The binder covers a broad surface of a PorT family protein from Chitinophagaceae, reaching across a helical stretch, several strands and their loops. Aromatic and acidic side chains make up much of this patch. Structures and outcomes here are computed, so read every effect on binding as a prediction.

The target, possibly one domain of the full protein: MKGGINIASYAWKSDYKRHQKETYNSKFKPNVLFHVGAVANYALTEEFSLQGGLAISGKGYKETWIDDDDDGGSSSGEKNKTSHSMFYLEIPINAVYHYKNFYVGAGPYFGYGLMGTWKWSAPGDSDSGNLFEKDDYGYSRADFGAKIQAGYRLNEKISLGLDYGIGLTKLERDWDNSPKNSVLSLSVSYWF

The starting binder, with three helices and a loop between the second and third: MSEEYERLYRLLKRRLRKLGPDYEDLIEEVLEENAKQPYAGEPSNFYKIYGKVRRRYRKLVAQQ

This is the structural model for those sequences.
């Protein structure tokens, strides 16, 4: 059994990110979400094992920015907020090297988006929608990438872990500047 | 123009119909202004355009 906190962000193209910051005073922020699931370990040698998991994992991002609209001579900007919150069914498969109570590992992960919500707000106004619905935001449900993990076995039953997931698939498949998931996770694992 | 730009327009139109019948002119106005900037058809730019349209609509309604 494994669960913990996700510090979820998007990896943006640098030119795009710079433009958003300069034009709209955008500030990109992580969305703090969670993960929960099962993990199985299969020892290959005394030092190496293969770990497979099945989890529900939260991914997304947050952003704030200023609407500097010049439609009536007003110079006062309006602050806007956006968030993406998605939950994926995720299957990571890692090769893991053990040294004393420490371990490090890496491998691919495969994810399928189960639900996702975009939210937008401004003073006195708000809206929300479905990130994965084709007639709405239309993000791809597929999320393939790589994970790097490190951890420490506190005892025979409990481990603490730090994972970094590097999404390799575009959230918007047909767009060259599409962001990809980038998720840092802290976890506790319980071994029966 | 592009598939990305048409997708952005459809999403804007679908979401903004809820506000009332006069918002279509606002969409076209904001999109035309946005076309002069880098990344004009970028789907990720939806919120910047969406927020601007909603702000202008609120001001229009307030002026009655």
């Amino acid at each position: 059994m494994k669960g913990g906190i996700n510090i979820a962000s998007y990896a943006w193209k640098s030119d795009y990110k710079r433009h958003q910051k300069e034009t709209y005073n955008s500030k990109f922020k992580p969305n703090v979400l969670f993960h929960v699931g099962a993990v199985a370990n299969y020892a290959l040698t005394e030092e190496f094992s293969l770990q497979g998991g099945l989890a529900i994992s939260g991914k997304g991002y947050k952003e704030t920015w200023i609407d500097d609209d010049d439609d009536g001579g007003s110079s006062s900007g309006e602050k806007n907020k956006t968030s993406h919150s998605m939950f994926y069914l995720e299957i990571p498969i890692n090769a893991v090297y053990h040294y004393k109570n420490f371990y490090v590992g890496a491998g691919p992960y495969f994810g399928y988006g189960l639900m996702g919500t975009w939210k937008w707000s401004a003073p006195g106004d708000s809206d929300s929608g479905n990130l994965f619905e084709k007639d709405d935001y239309g993000y791809s449900r597929a999320d393939f990438g790589a994970k790097i993990q490190a951890g420490y076995r506190l005892n025979e039953k409990i481990s603490l872990g730090l994972d970094y997931g590097i999404g390799l698939t575009k959230l918007e498949r047909d767009w060259d500047n599409s962001p990809k998931n980038s998720v840092l996770s802290l976890s506790v694992s319980y071994w029966f | 123009m592009s598939e990305e730009y048409e997708r952005l327009y459809r999403l804007l139109k679908r979401r903004l119909r809820k506000l009332g019948p006069d918002y279509e002119d606002l969409i076209e106005e904001v999109l035309e202004e946005n076309a002069k900037q880098p990344y004009a058809g970028e789907p990720s730019n939806f919120y910047k355009i969406y927020g601007k349209v909603r702000r202008r609509y609120r001001k229009l309604v307030a002026q009655q």

Mutated positions always belong to the binder, and the residues they touch belong to the target. A script chooses the mutations and applies them to the running best, initially the starting binder.

## Variant 1

Q: Loop residue Y39 rests against the target's D15, Y16 and H19, G41 has no lasting contact, and R58 in helix 3 forms salt bridges with E78 and D125. What follows from Y to H at position 39, G to N at position 41 and R to E at position 58?

A: The combination is expected to reduce affinity. H39 keeps Y16 and H19 and hydrogen-bonds to N177, while N41 stays free. E58 puts negative charge beside E78, so repulsion replacing attraction is a likely contributor.

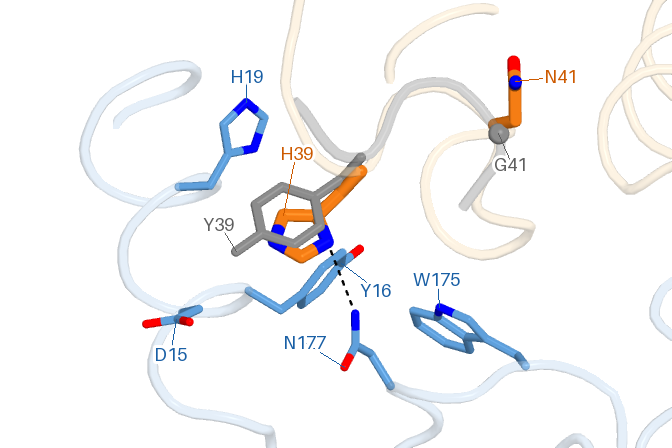
Y to H at position 39 and G to N at position 41 near the target's D15, Y16, H19 and N177, with old side chains gray, new ones orange and target residues blue. These views use one predicted model apiece and draw its polar contacts as dashes; the text counts only contacts that most of the models share.

## Variant 2

Q: In helix 1, R15 lies against W118 and pairs with D136, while R17 has no regular partner. What about R to N at position 15 and R to K at position 17?

A: Predicted affinity is essentially unchanged, and the starting binder stays. N15 still touches W118 and K17 remains free, suggesting that the salt bridge to D136 is dispensable.

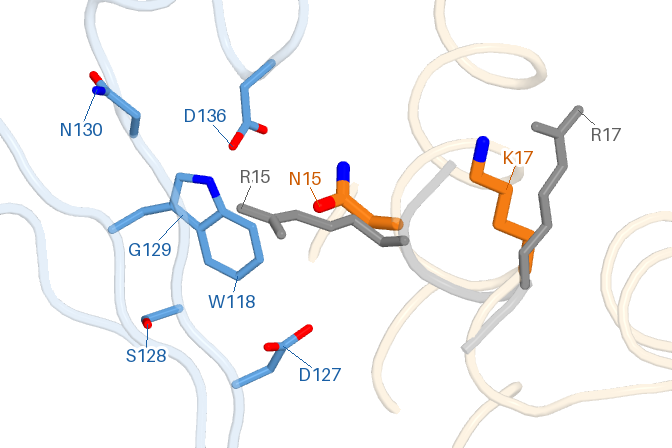
R to N at position 15 and R to K at position 17, with the target's W118, D127 and D136.

## Variant 3

Q: L11 in helix 1 only grazes D136, and R15 meets W118 and D136. How does L to M at position 11 fare with R to N at position 15?

A: This pair is expected to enhance affinity, and both mutations enter the running best. M11 reaches Y137 and W175, while N15 keeps W118 and hydrogen-bonds to D136. Since N15 brings no gain in variant 2, flexible methionine fitting against aromatic rings is the likelier cause.

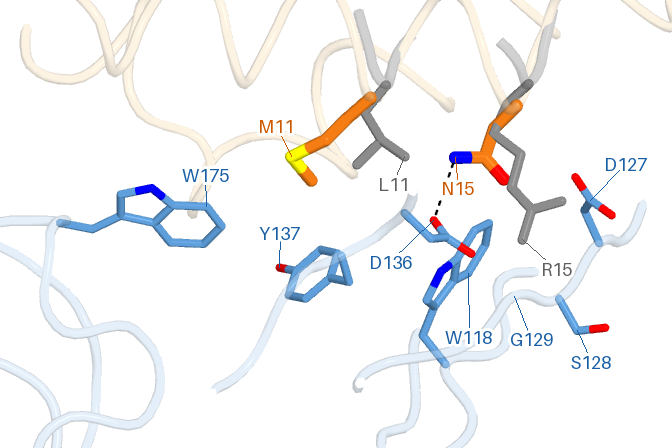
L to M at position 11 and R to N at position 15, with the target's W118, D136, Y137 and W175.

## Variant 4

Q: Loop residue Q37 brushes H19, T23 and Y24. Y47 in helix 3 sits among W65, T82, W118 and Y137 and hydrogen-bonds to H84. What comes of Q to M at position 37 and Y to S at position 47?

A: Together they are expected to neither help nor hurt, so the running best stands. M37 skims T23 and Y24, and S47 retains only W65 and T82. Despite its extensive contacts, the tyrosine appears replaceable.

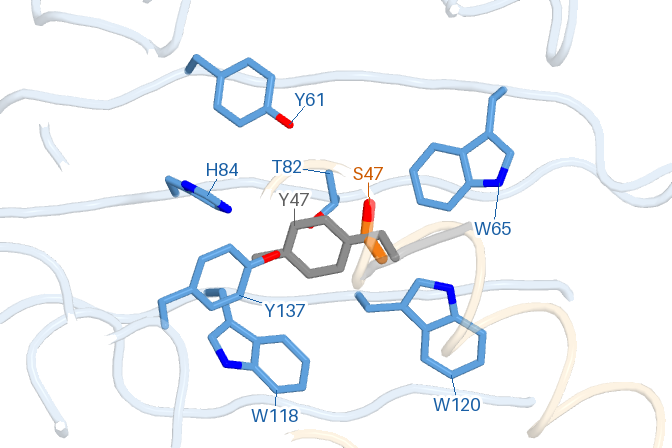
Y to S at position 47, with the target's W65, T82, H84, W118 and Y137.

## Variant 5

Q: Near the end of helix 3, R58 pairs with E78 and D125, and K59 with D71. What happens with R to Q at position 58 and K to L at position 59?

A: A large drop in affinity is expected. Q58 manages a hydrogen bond to D125, and L59 loses touch with the target. Neutral side chains probably cannot replace positive charge facing these carboxylates.

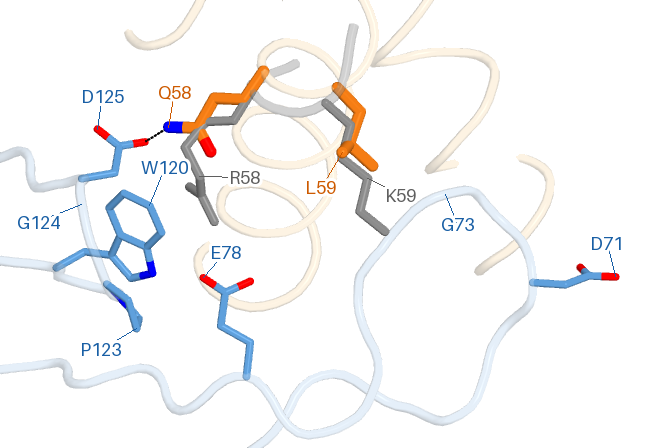
R to Q at position 58 and K to L at position 59, with the target's D71, E78 and D125.

## Variant 6

Q: Y47 occupies its largely aromatic site, while R54 in helix 3 lies on W120 and pairs with D125 and D127. What is the effect of Y to S at position 47 with R to P at position 54?

A: It is expected to hurt badly. Both new residues make only glancing contact. With serine tolerated in variant 4, suspicion falls on proline, which removes the salt bridges and can disrupt a helix.

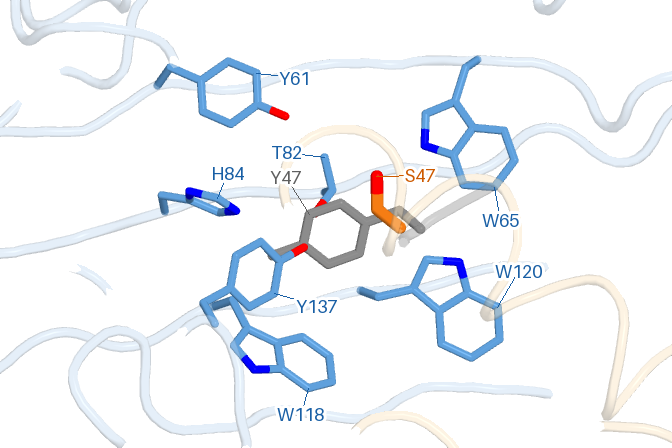
Y to S at position 47, with the target's W65, T82, W120 and Y137.

## Variant 7

Q: E3 in helix 1 and G41 in the loop have no lasting contacts, while Y47 touches W65 and its neighbors. What about E to K at position 3, G to L at position 41 and Y to S at position 47?

A: The trio is expected to help, and all three are carried forward. K3 and L41 stay clear of the target, and S47 touches just W65, so the new side chains' contacts do not explain the gain. Extra positive charge may suit this acidic target.

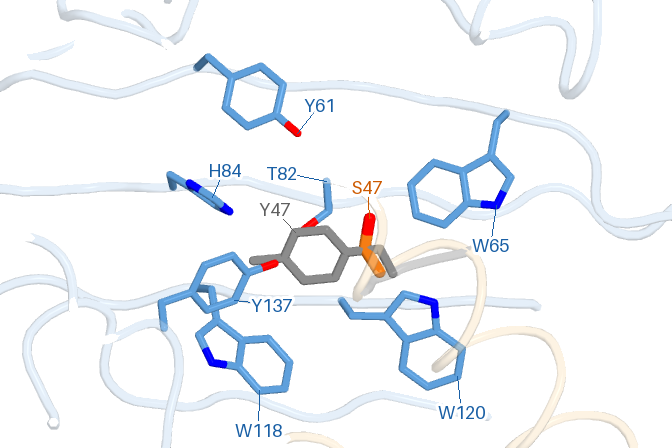
Y to S at position 47, with the target's W65, T82, H84 and W118.

## Variant 8

Q: Loop residue E42 hydrogen-bonds to N177, R54 pairs with D125 and D127, and R58 with E78 and D125. How do E to W at position 42, R to S at position 54 and R to Y at position 58 perform?

A: They are expected to reduce affinity sharply. W42 spreads over Y16, W175 and N177, but S54 offers only a hydrogen bond to D125, which Y58 hardly reaches. The lost salt bridges probably outweigh the added aromatic packing.

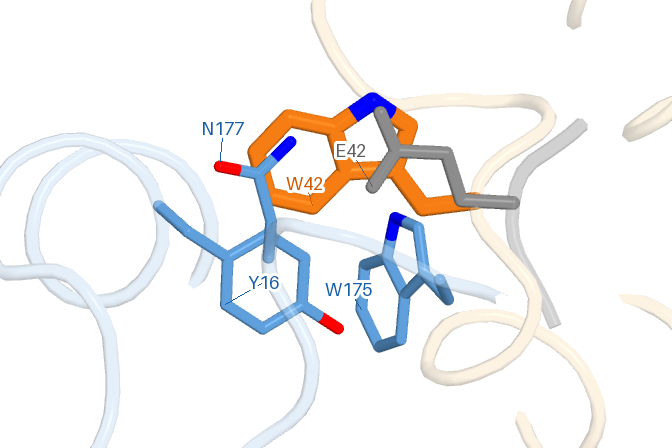
E to W at position 42, with the target's Y16, W175 and N177.

## Variant 9

Q: L31 in helix 2 has no regular target contact, and Q37 now hydrogen-bonds to Y24. What follows from L to V at position 31 and Q to M at position 37?

A: The variant is expected to enhance affinity and becomes the running best. V31 stays off the target, while M37 settles against T23. That nonpolar contact may contribute, but M37 also appears in the neutral variant 4, so neither mutation earns sole credit.

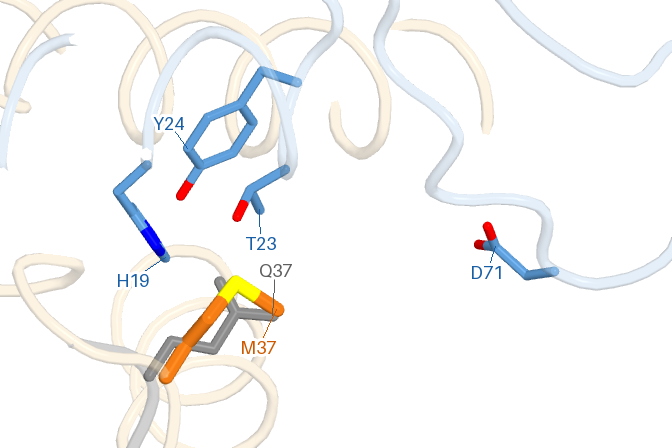
Q to M at position 37, with the target's H19, T23 and Y24.

## Variant 10

Q: Y39 touches Y16, H19 and N177. K48 in helix 3 runs along Y24 and W65, hydrogen-bonds to S26 and pairs with E63. What about Y to H at position 39 and K to L at position 48?

A: Expect this to hurt affinity. H39 loses N177, and L48 keeps the aromatic contacts but neither polar one. Lysine probably fits because it combines a greasy stem with a charged tip, though H39 may share the blame.

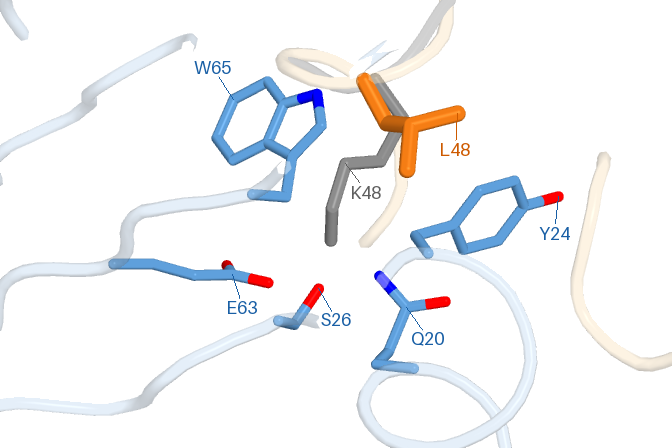
K to L at position 48, with the target's Y24, S26, E63 and W65.

## Variant 11

Q: N15 touches W118 and hydrogen-bonds to D136, while S47 rests on W65 and T82. What comes of N to H at position 15 and S to E at position 47?

A: Affinity is expected to fall. Yet H15 keeps its partners, and E47 adds packing plus hydrogen bonds to T82, H84 and Y137. Partly burying a carboxylate among aromatic rings may cost more than those bonds repay.

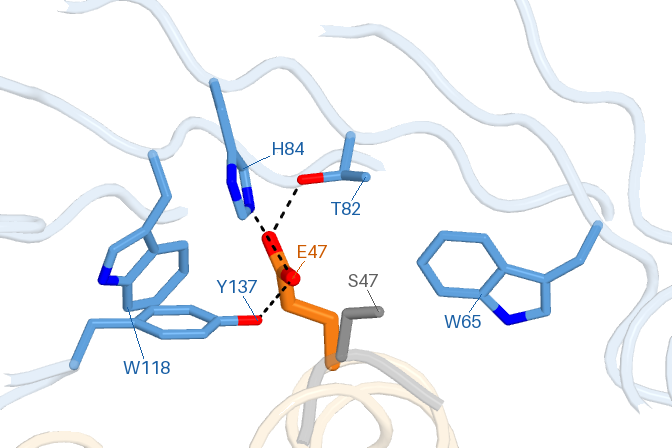
S to E at position 47, with the target's W65, T82, H84, W118 and Y137.

## Variant 12

Q: E4 in helix 1 hydrogen-bonds to the backbone of D176 despite their like charges. R58 pairs with E78 and D125, and K59 with D71. What happens with E to M at position 4, R to I at position 58 and K to P at position 59?

A: These are expected to reduce affinity greatly. M4 finds W175, but I58 only grazes D125 and P59 has no partner. As in variant 5, lost positive charge is the likely problem, perhaps compounded by proline in the helix.

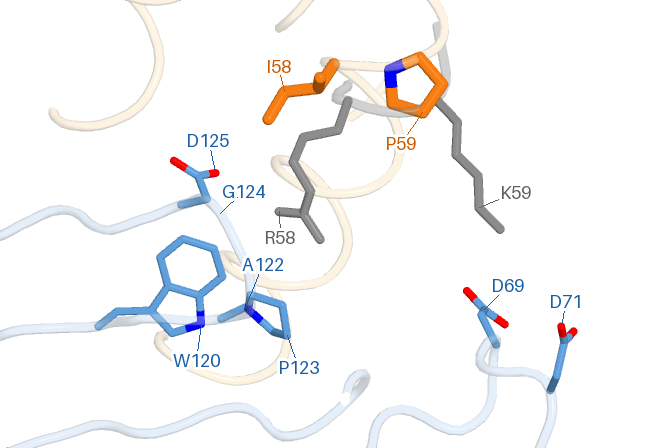
R to I at position 58 and K to P at position 59, with the target's D69, D71 and D125.

## Variant 13

Q: K18 in helix 1 forms a salt bridge with D127, and loop residue N45 hydrogen-bonds to Q20 and Y24. How do K to H at position 18 and N to H at position 45 fare?

A: The pair is expected to hurt. H45 preserves the hydrogen bonds and leans on Y24, while H18 trades the salt bridge for a hydrogen bond. Histidine is mostly uncharged at neutral pH, so it may be a poorer partner for D127.

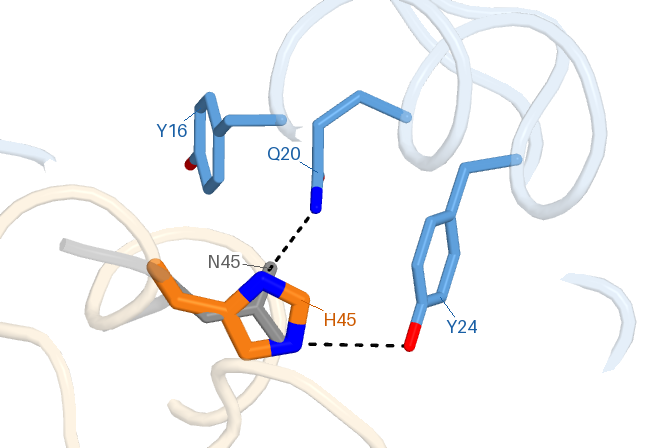
N to H at position 45, with the target's Y16, Q20 and Y24.

## Variant 14

Q: E4 reaches the backbone of D176, and loop residue A40 just brushes Y24. What about E to D at position 4 and A to R at position 40?

A: Lower affinity is expected. R40 gains packing and a hydrogen bond with Y24, but the binder's M37 leaves T23. The shorter D4 loses its backbone bond while staying near the charge of D176, plausibly a poor trade.

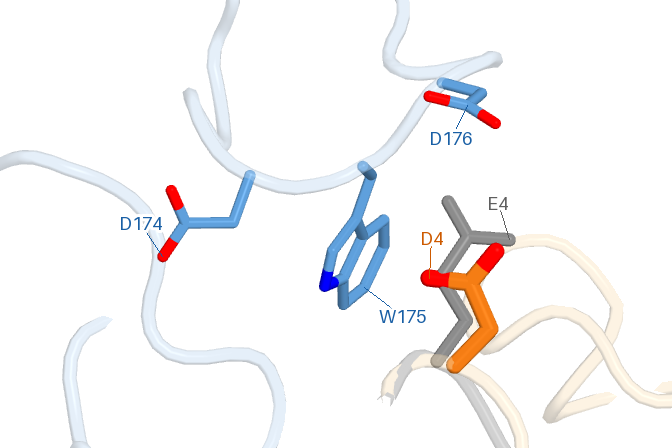
E to D at position 4, with the target's D174, W175 and D176.

## Variant 15

Q: E4 contacts D176, F46 in helix 3 lies against W118 and Y137, and R58 pairs with E78 and D125. What follows from E to D at position 4, F to Y at position 46 and R to A at position 58?

A: This is expected to hurt severely. D4 moves against W175, Y46 loses W118, and A58 has no lasting contact. Losing arginine's charge and reach is a likely cause, consistent with every other replacement at 58.

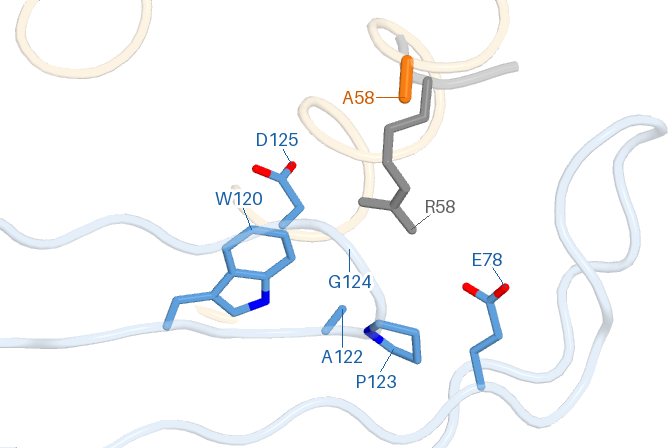
R to A at position 58, with the target's E78, W120 and D125.

## Variant 16

Q: N15 meets W118 and D136, and S47 meets W65 and T82. R55 in helix 3 pairs with D67 and E78 and hydrogen-bonds to the D67 backbone. What about N to H at position 15, S to E at position 47 and R to A at position 55?

A: A steep loss of affinity is expected. H15 and E47 make the same contacts as in variant 11, while A55 scarcely reaches D67 or E78. Only position 55 separates the two variants, so the extra loss points to arginine's hold on these acids.

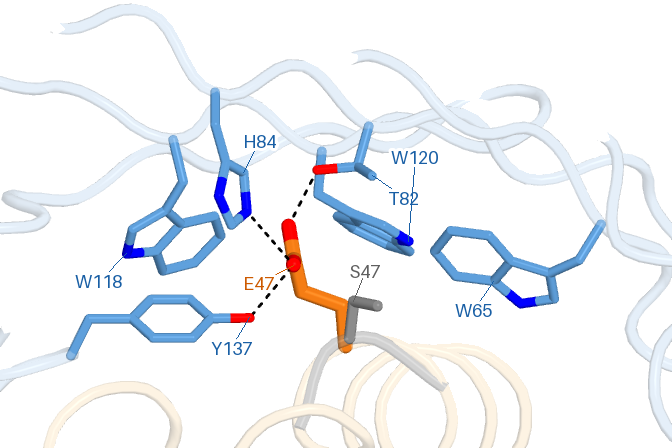
S to E at position 47, with the target's W65, T82, H84, W118 and Y137.

## Variant 17

Q: M11 nestles against D136, Y137 and W175. In helix 3, K52 pairs with D67, and R54 with D125 and D127. What comes of M to K at position 11, K to T at position 52 and R to H at position 54?

A: The set is expected to reduce affinity markedly. K11 gains a salt bridge to E172 but gives up W175, T52 only skims D67, and H54 keeps W120 and D125 without any salt bridge. New charge pairing in helix 1 apparently cannot offset these losses.

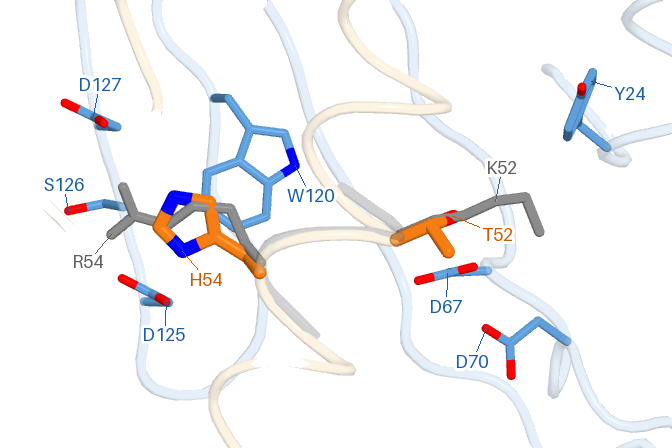
K to T at position 52 and R to H at position 54, with the target's D67, W120, D125 and D127.

## Variant 18

Q: N15 contacts W118 and D136, and R55 spans D67 and E78. How do N to H at position 15 and R to Q at position 55 perform?

A: They are expected to hurt. H15 keeps its partners, while Q55 hydrogen-bonds to E78 but loses D67. Glutamine probably replaces only part of arginine's role, although H15 is never tested alone.

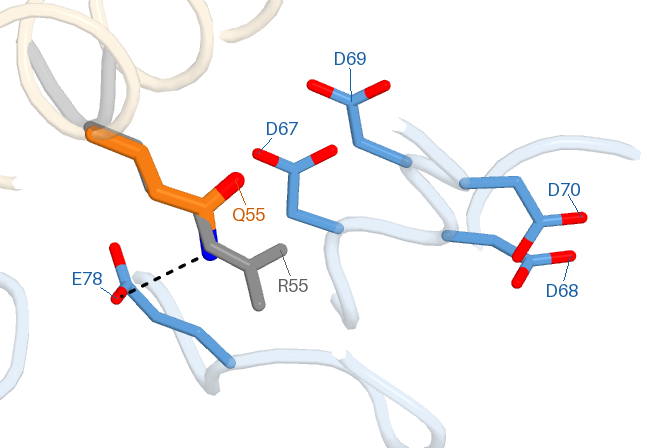
R to Q at position 55, with the target's D67, D69 and E78.

## What the predictions favor

The overall best is variant 9, carrying K3, M11, N15, V31, M37, L41 and S47. It is expected to bind far better than the starting design, and its interface is modeled with confidence.

Its sequence: MSKEYERLYRMLKRNLRKLGPDYEDLIEEVVEENAKMPYALEPSNFSKIYGKVRRRYRKLVAQQ

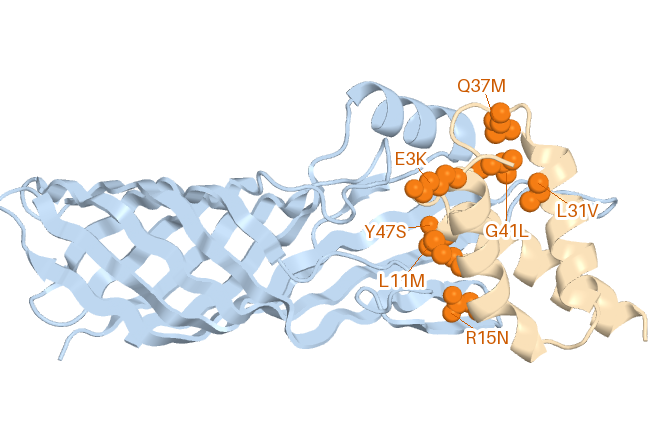
The final complex, with the target pale blue, the binder pale orange and side chains that differ from the start shown as orange spheres.

Above all, the predictions favor long, positive side chains along helix 3. The binder's R54, R55 and R58 engage the target's D67, E78, D125 and D127, and every variant replacing one is expected to lose affinity. Binder residues K48, K52 and K59, with K18 in helix 1, extend this pattern, though none is tested alone.

Against the target's aromatic residues, the favored binder has flexible, nonpolar methionine at 11 and keeps Y39 and F46. Asparagine suffices at 15 and small serine at 47, while methionine at 37 offers a nonpolar contact with the target's T23.

The predictions argue against neutral or acidic replacements for those helix 3 arginines and, more tentatively, against proline in that helix, glutamate at 47, aspartate at 4 and histidine at 15 or 39. Extra contacts elsewhere are not expected to make up for lost charge pairing with this acidic surface.